# Nanobody mutants against an AlpA family transcriptional regulator

The target was an AlpA family transcriptional regulator from Gammaproteobacteria. Its site was mostly helical, with some loop residues, and mixed hydrophobic and charged side chains.

Target sequence: MNDPKHSGVLRPPQAAEYLGMTTRHLYNVAERDPTFPRKIVFSARCVGWRREALDAWLKEKERAA

Starting nanobody: DVQLVESGGGLVQAGGSLRLSCAASGFTFSDHAMYWGRQAPGKGREWVSFITGSGTYTAYASSVKGRFTISRDNAKNTLYLQMNNLKPEDTALYYCAKMAWDDVSLIVSWGQGTQVTVSS

Backbone model:
């Protein structure tokens, strides 16, 4: 079904989908939650998040929930 | 109100297979990522597998990768876990969970679980 990402980096729309939120919500969380993973900047308009960093963050949120 | 009902557990010999189901109601199923967790008696909860609302992304704990497959049928509001090549260490109460966001906080709703017992 799902083939794990080879690069392991999700662009903003994919990261938002992965987390179950809108892209706008994702940016709000990234700005307001200091525990949110740091984004990776490939270029001025090409940013993303490592899938494993999002996984670790989600697991911690789940544990705290 | 949110309701998650697991089924499909039972007693199976090592090497066997089981398919778990989780029937969901009280929310828009396709809007929410879901996961399976498990808990063996006297032990902590273990995250097992995760699937996004659309089903595009899945993830697995290393202990089950290659043996378990998570899936969902959004038309039937049902989450599945196909478990193959079962081992005695897979013995646990398996529960499905709904993920939702309240701003920056993750809110998790749990089912009561279905027991899986794997004999050697």
């Amino acid at each position: 079904m799902n083939d794990p990402k080879h690069s392991g980096v999700l662009r903003p729309p994919q990261a938002a989908e992965y987390l179950g939120m809108t892209t706008r919500h994702l940016y709000n969380v990234a700005e307001r939650d200091p525990t949110f993973p740091r984004k990776i900047v490939f270029s001025a308009r090409c940013v993303g998040w490592r899938r494993e960093a999002l996984d670790a963050w989600l697991k911690e949120k789940e544990r705290a929930a | 109100d949110v309701q998650l009902v697991e089924s499909g557990g039972g007693l199976v010999q090592a090497g066997g297979s089981l398919r778990l189901s989780c029937a969901a109601s009280g929310f828009t199923f396709s809007d929410h990522a879901m996961y399976w967790g498990r808990q063996a008696p006297g032990k902590g909860r273990e995250w097992v597998s995760f699937i996004t609302g659309s089903g595009t992304y899945t993830a697995y704990a290393s202990s089950v990768k290659g043996r378990f497959t998570i899936s969902r049928d959004n038309a039937k509001n049902t989450l599945y876990l196909q478990m193959n090549n079962l081992k005695p260490e897979d013995t646990a109460l398996y529960y499905c969970a709904k993920m939702a966001w309240d701003d920056v906080s993750l809110i998790v709703s749990w089912g009561q679980g279905t027991q899986v017992t794997v004999s050697s």

All structures and binding effects described here were computed rather than measured, so however reasonable they seem, they remain predictions. Numbering runs sequentially along each chain and follows no antibody scheme. Each mutation was made in the binder and compared with the baseline, the best design up to that point.

## CDR3 at target Leu19 and Trp57

Mutating tryptophan 101 to leucine made predicted affinity fall sharply. The tryptophan had hydrogen-bonded to the backbone of target Leu19 and lain against Met21, His25, Trp57, Leu58 and Lys61. The mutant could not be placed reliably, probably because leucine lacks both the broad indole ring and its NH donor. The starting design remained the baseline.

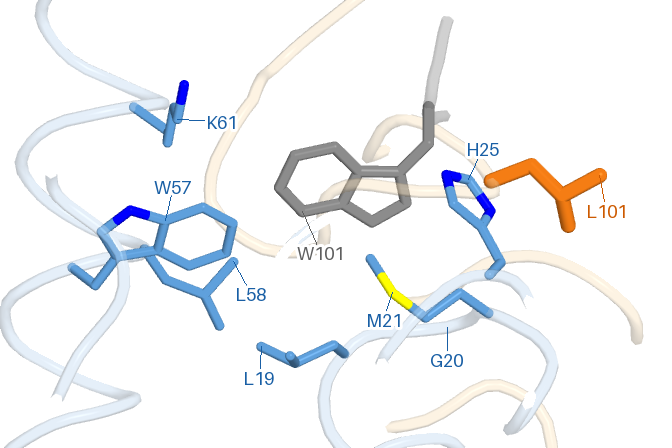
Tryptophan 101 (gray) to leucine (orange), overlaid on the baseline pose, with target residues including Leu19, Trp57 and Lys61 in blue. Dashes in these pictures mark polar contacts in a single prediction; the text follows the consensus of the predictions, so the two can differ.

## CDR2 at target Glu17 and Tyr18

With threonine 56 changed to arginine, predicted affinity rose. Threonine had hydrogen-bonded to target Glu17, whereas arginine rested against that glutamate and formed a salt bridge, suggesting that a long, positive side chain suited this acidic spot. The mutant became the baseline.

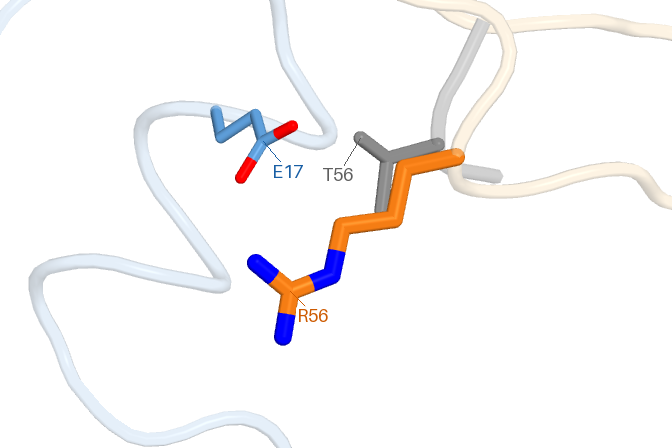
Threonine 56 to arginine, beside target Glu17.

Changing arginine 56 to serine brought a large fall in predicted affinity. Serine still hydrogen-bonded to target Glu17, as threonine had, but a neutral hydroxyl apparently could not replace the charge pairing and packing. Arg56 was kept.

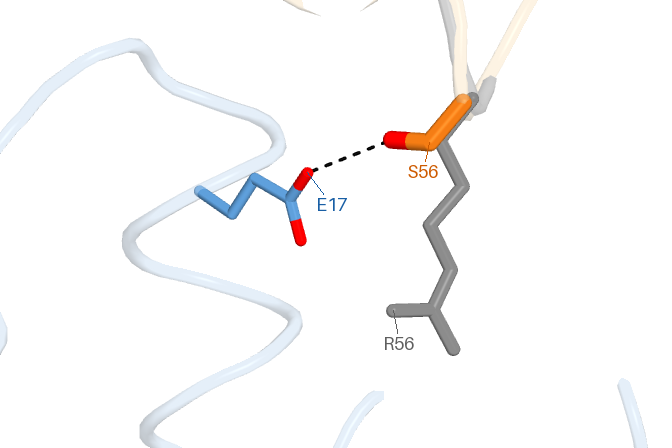
Arginine 56 to serine, beside target Glu17.

Mutating threonine 52 to isoleucine lowered predicted affinity. Isoleucine kept the contact with target Tyr18 and reached Glu17, but binder Tyr57 lost its own contact with that glutamate. The bulkier side chain may have crowded its neighbour, and Thr52 stayed.

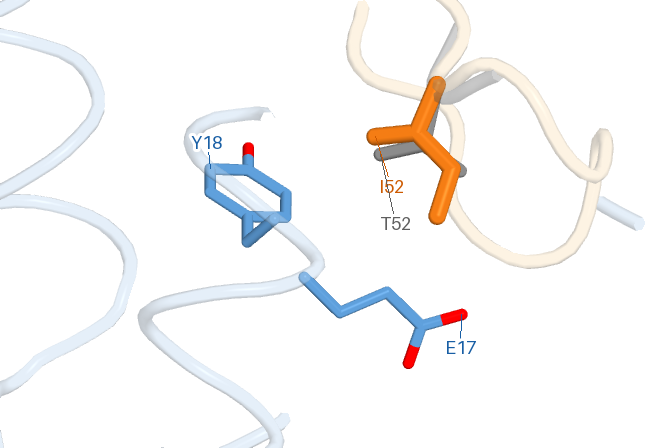
Threonine 52 to isoleucine, with target Glu17 and Tyr18.

When tyrosine 57 was changed to methionine, predicted affinity fell. The ring had covered target Leu10, Gln14, Glu17 and Tyr18. Methionine missed Gln14, and binder Trp101 also lost touch with target Lys61. A flexible chain probably matched this surface less well than the flat tyrosine, which was retained.

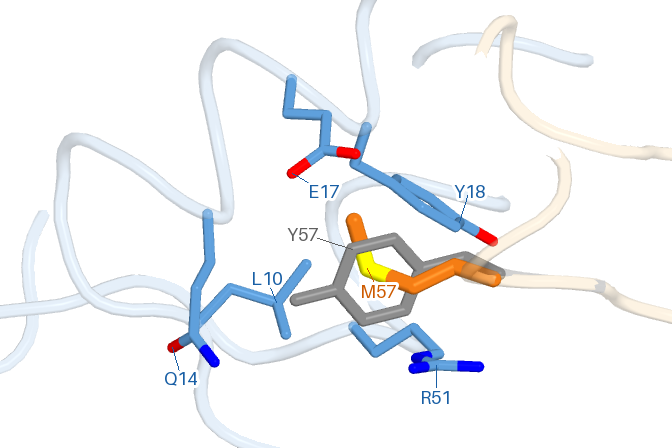
Tyrosine 57 to methionine, with target Leu10, Gln14, Glu17 and Tyr18.

## CDR3 at target Lys61 and Arg32

Changing leucine 106 to isoleucine sent predicted affinity down steeply. Leucine had lain against target Lys61 and Glu62, while isoleucine reached only Lys61. Binder Trp101 also parted from target Lys61, and binder Val104 from target Asp33. Branching nearer the backbone may have shifted the loop. Leu106 stayed.

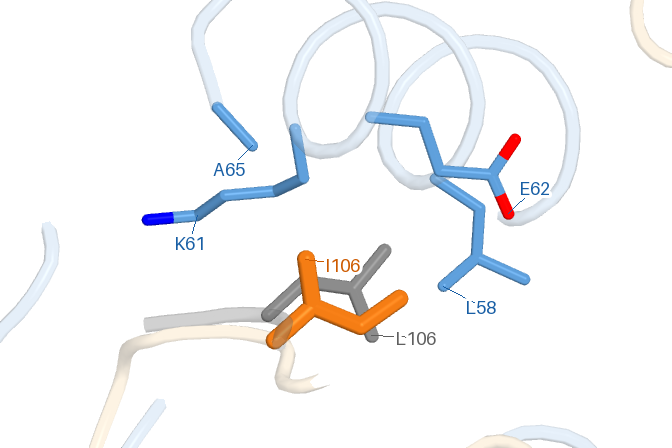
Leucine 106 to isoleucine, near target Lys61 and Glu62.

Mutating aspartate 103 to glutamate left predicted affinity about level. Either acid formed a salt bridge with target Arg32 and a backbone hydrogen bond to His25, so the extra length seemed to be tolerated. The baseline kept Asp103.

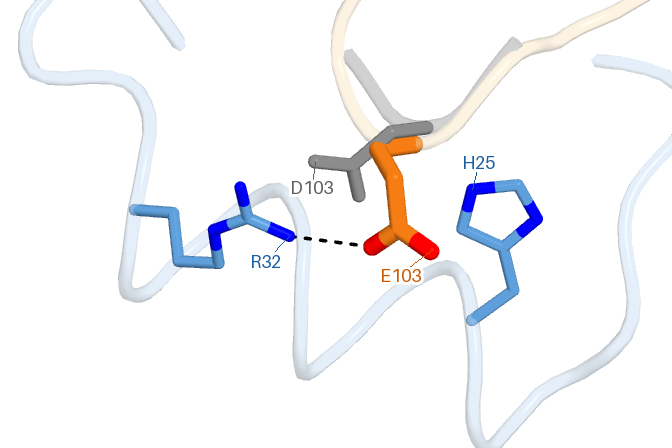
Aspartate 103 to glutamate, with target His25 and Arg32.

The leucine 106 to phenylalanine mutant had lower predicted affinity and was set aside. The ring still met target Lys61 and Glu62, but its bulk appeared to disturb the loop. Binder Val104 traded contact with target Asp33 for Arg32 and lost its backbone hydrogen bond to target Lys61, which binder Trp101 no longer touched.

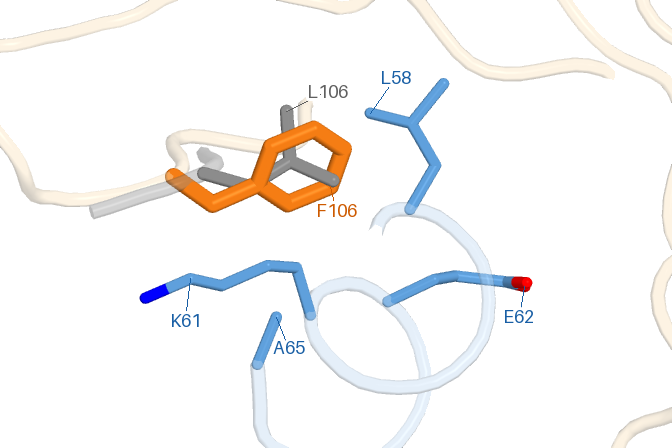
Leucine 106 to phenylalanine, near target Lys61 and Glu62.

## CDR2 and CDR3 across the site

On changing threonine 52 to serine, predicted affinity fell. Threonine had sat against target Tyr18, whereas serine only grazed Glu17 and Tyr18, presumably for want of the methyl group. Together with the isoleucine result, this suggested that the retained threonine was a good size for the space.

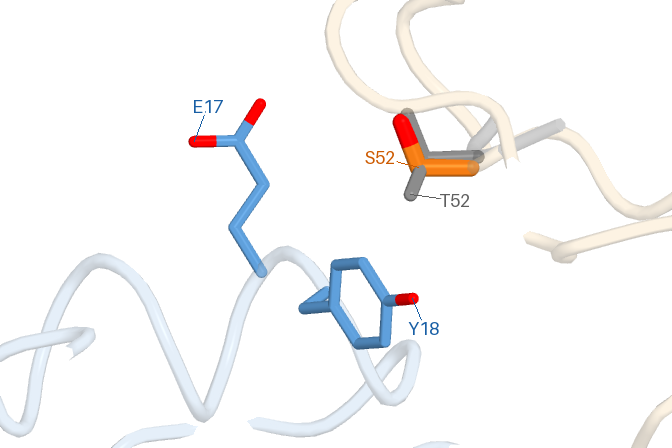
Threonine 52 to serine, with target Glu17 and Tyr18.

Mutating leucine 106 to tryptophan caused a steep fall in predicted affinity. Where leucine had fitted against target Lys61 and Glu62, the indole was probably too large, and no dependable model of the complex emerged. The baseline was unchanged.

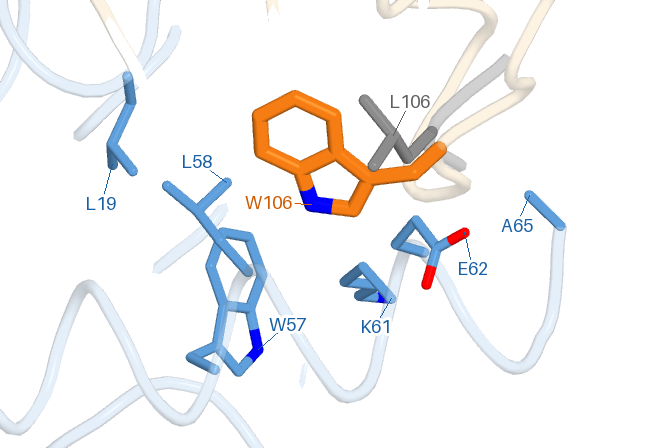
Leucine 106 to tryptophan, overlaid on the baseline pose near target Leu58, Lys61 and Glu62.

With tyrosine 57 changed to asparagine, predicted affinity dropped far below the baseline, and Tyr57 stayed. The mutant's position on the target was uncertain. A short, polar side chain likely could not cover target Leu10, Gln14, Glu17 and Tyr18, a surface that methionine had at least partly spanned.

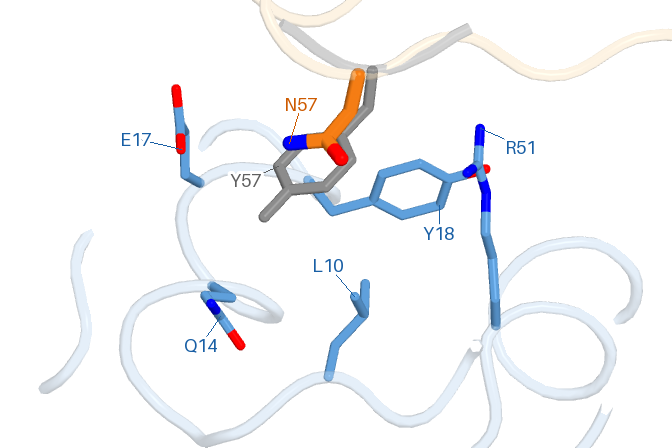
Tyrosine 57 to asparagine, with target Leu10, Gln14, Glu17 and Tyr18.

Changing tryptophan 101 to valine greatly reduced predicted affinity. As with leucine, no convincing bound arrangement was found. Valine's side chain cannot hydrogen-bond to the target's Leu19 backbone and presumably left much of the space around Met21, Trp57 and Leu58 empty. Trp101 was kept.

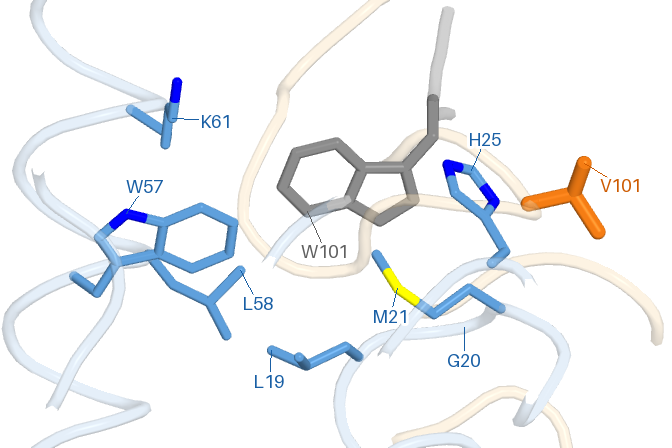
Tryptophan 101 to valine, overlaid on the baseline pose near target Leu19, Met21 and Trp57.

## Around the target helix bearing Asp55, Leu58 and Glu62

Mutating alanine 59 to arginine raised predicted affinity. Alanine had only skimmed target Tyr18 and Asp55. Arginine formed a salt bridge with Asp55, which apparently outweighed the nearby positive charge of target Lys59. Binder Leu106 also gained contact with target Ala65. This mutant, which already carried Arg56, became the baseline.

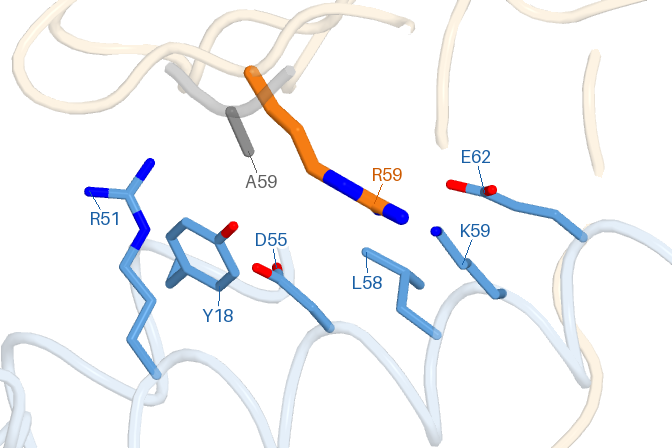
Alanine 59 to arginine, with target Tyr18, Asp55, Lys59 and Glu62.

When tyrosine 35 was changed to arginine in CDR1, predicted affinity fell sharply. Tyrosine had both leaned on target Glu62 and hydrogen-bonded to it, while the mutant gave no trustworthy complex. A complementary charge seemed a poor substitute for the ring and its well-placed hydroxyl, and Tyr35 stayed.

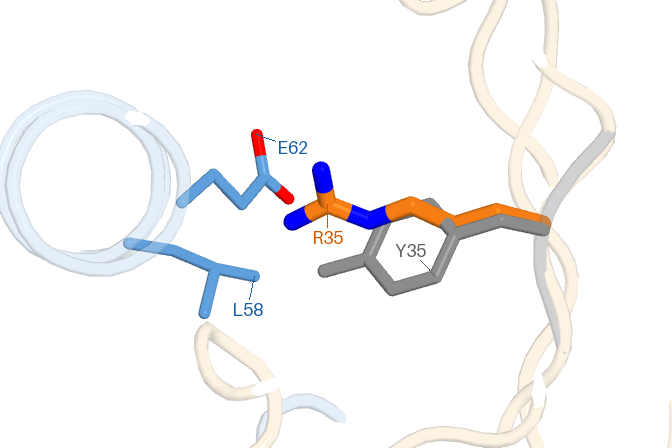
Tyrosine 35 to arginine, overlaid on the baseline pose beside target Leu58 and Glu62.

Changing phenylalanine 50 to tyrosine produced a rise in predicted affinity. Phenylalanine had rested on target Tyr18. Tyrosine hydrogen-bonded to that residue's backbone and lay against target Leu58, while binder Met99 gained contact with target Leu19. The added hydroxyl probably anchored the ring by satisfying a polar backbone group. Tyr50 joined the baseline.

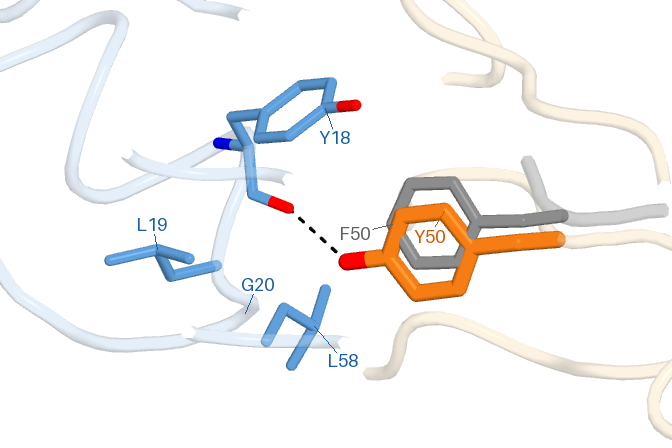
Phenylalanine 50 to tyrosine, with target Tyr18, Leu19 and Leu58.

The leucine 106 to tyrosine mutant had much lower predicted affinity and was not kept. Tyrosine still touched target Lys61 and Glu62 but exchanged Ala65 for Leu58. Binder Met99 came away from target Leu19 and Leu58, and binder Val104 from target Val29, again suggesting that an aromatic ring here displaced other parts of CDR3.

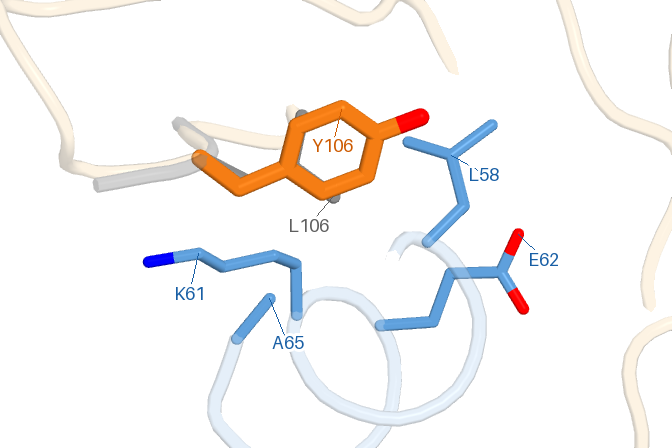
Leucine 106 to tyrosine, with target Leu58, Lys61, Glu62 and Ala65.

After mutation of threonine 58 to valine, predicted affinity was essentially unchanged. The hydrogen bond to target Arg51 came from the binder's backbone and survived, which likely explained the tolerance. Binder Arg59 gained contact with target Tyr18 without evident benefit, and Thr58 remained.

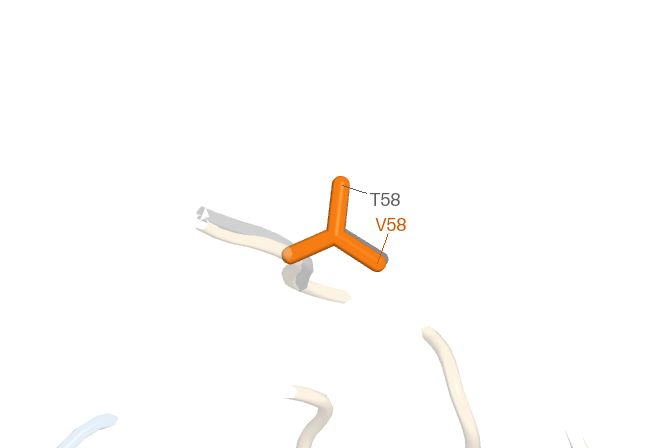
Threonine 58 to valine, with no target residue near enough to be drawn.

Changing methionine 99 to serine made little difference to predicted affinity. Methionine had touched target Leu19 and Leu58, whereas serine made no consistent contact with the target. The contacts did not explain why that loss was tolerated. Met99 was retained.

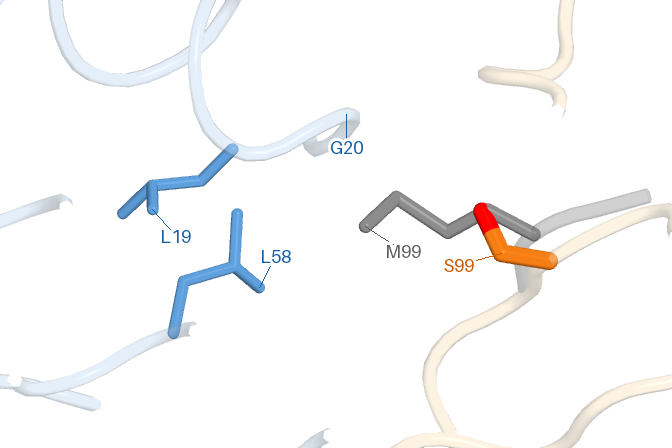
Methionine 99 to serine, near target Leu19, Gly20 and Leu58.

## The whole interface

The best design combined phenylalanine 50 to tyrosine, threonine 56 to arginine and alanine 59 to arginine, all in CDR2. Its predicted affinity was far above that of the starting nanobody. In its confidently modelled interface, binder Arg59 formed salt bridges with target Glu62 as well as Asp55.

Final nanobody: DVQLVESGGGLVQAGGSLRLSCAASGFTFSDHAMYWGRQAPGKGREWVSYITGSGRYTRYASSVKGRFTISRDNAKNTLYLQMNNLKPEDTALYYCAKMAWDDVSLIVSWGQGTQVTVSS

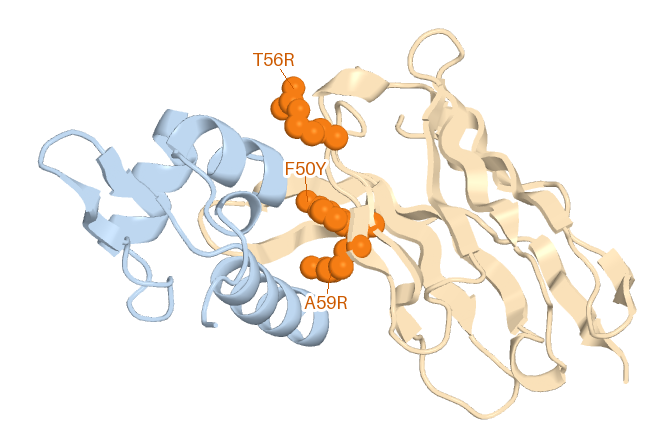
The final complex, with the target in pale blue, the binder in pale orange and the mutated side chains as orange spheres.

The predictions favored a binder built on aromatic side chains: Trp101 among target Met21, Trp57 and Leu58, Tyr57 across the patch around target Tyr18, and Tyr35 at target Glu62. Rings that also hydrogen-bonded to the target's backbone, as Trp101 and Tyr50 did, were preferred. So were arginines at binder positions 56 and 59, facing target Glu17 and Asp55.

Shape appeared to matter at binder positions 52 and 106, where threonine and leucine respectively beat every alternative tried, while positions 58, 99 and 103 each tolerated the one substitution tested. The predictions argued against non-aromatic replacements at 57 or 101, isoleucine or aromatic rings at 106, a small neutral residue at 56, and arginine at 35, despite the acidic target residue beside it.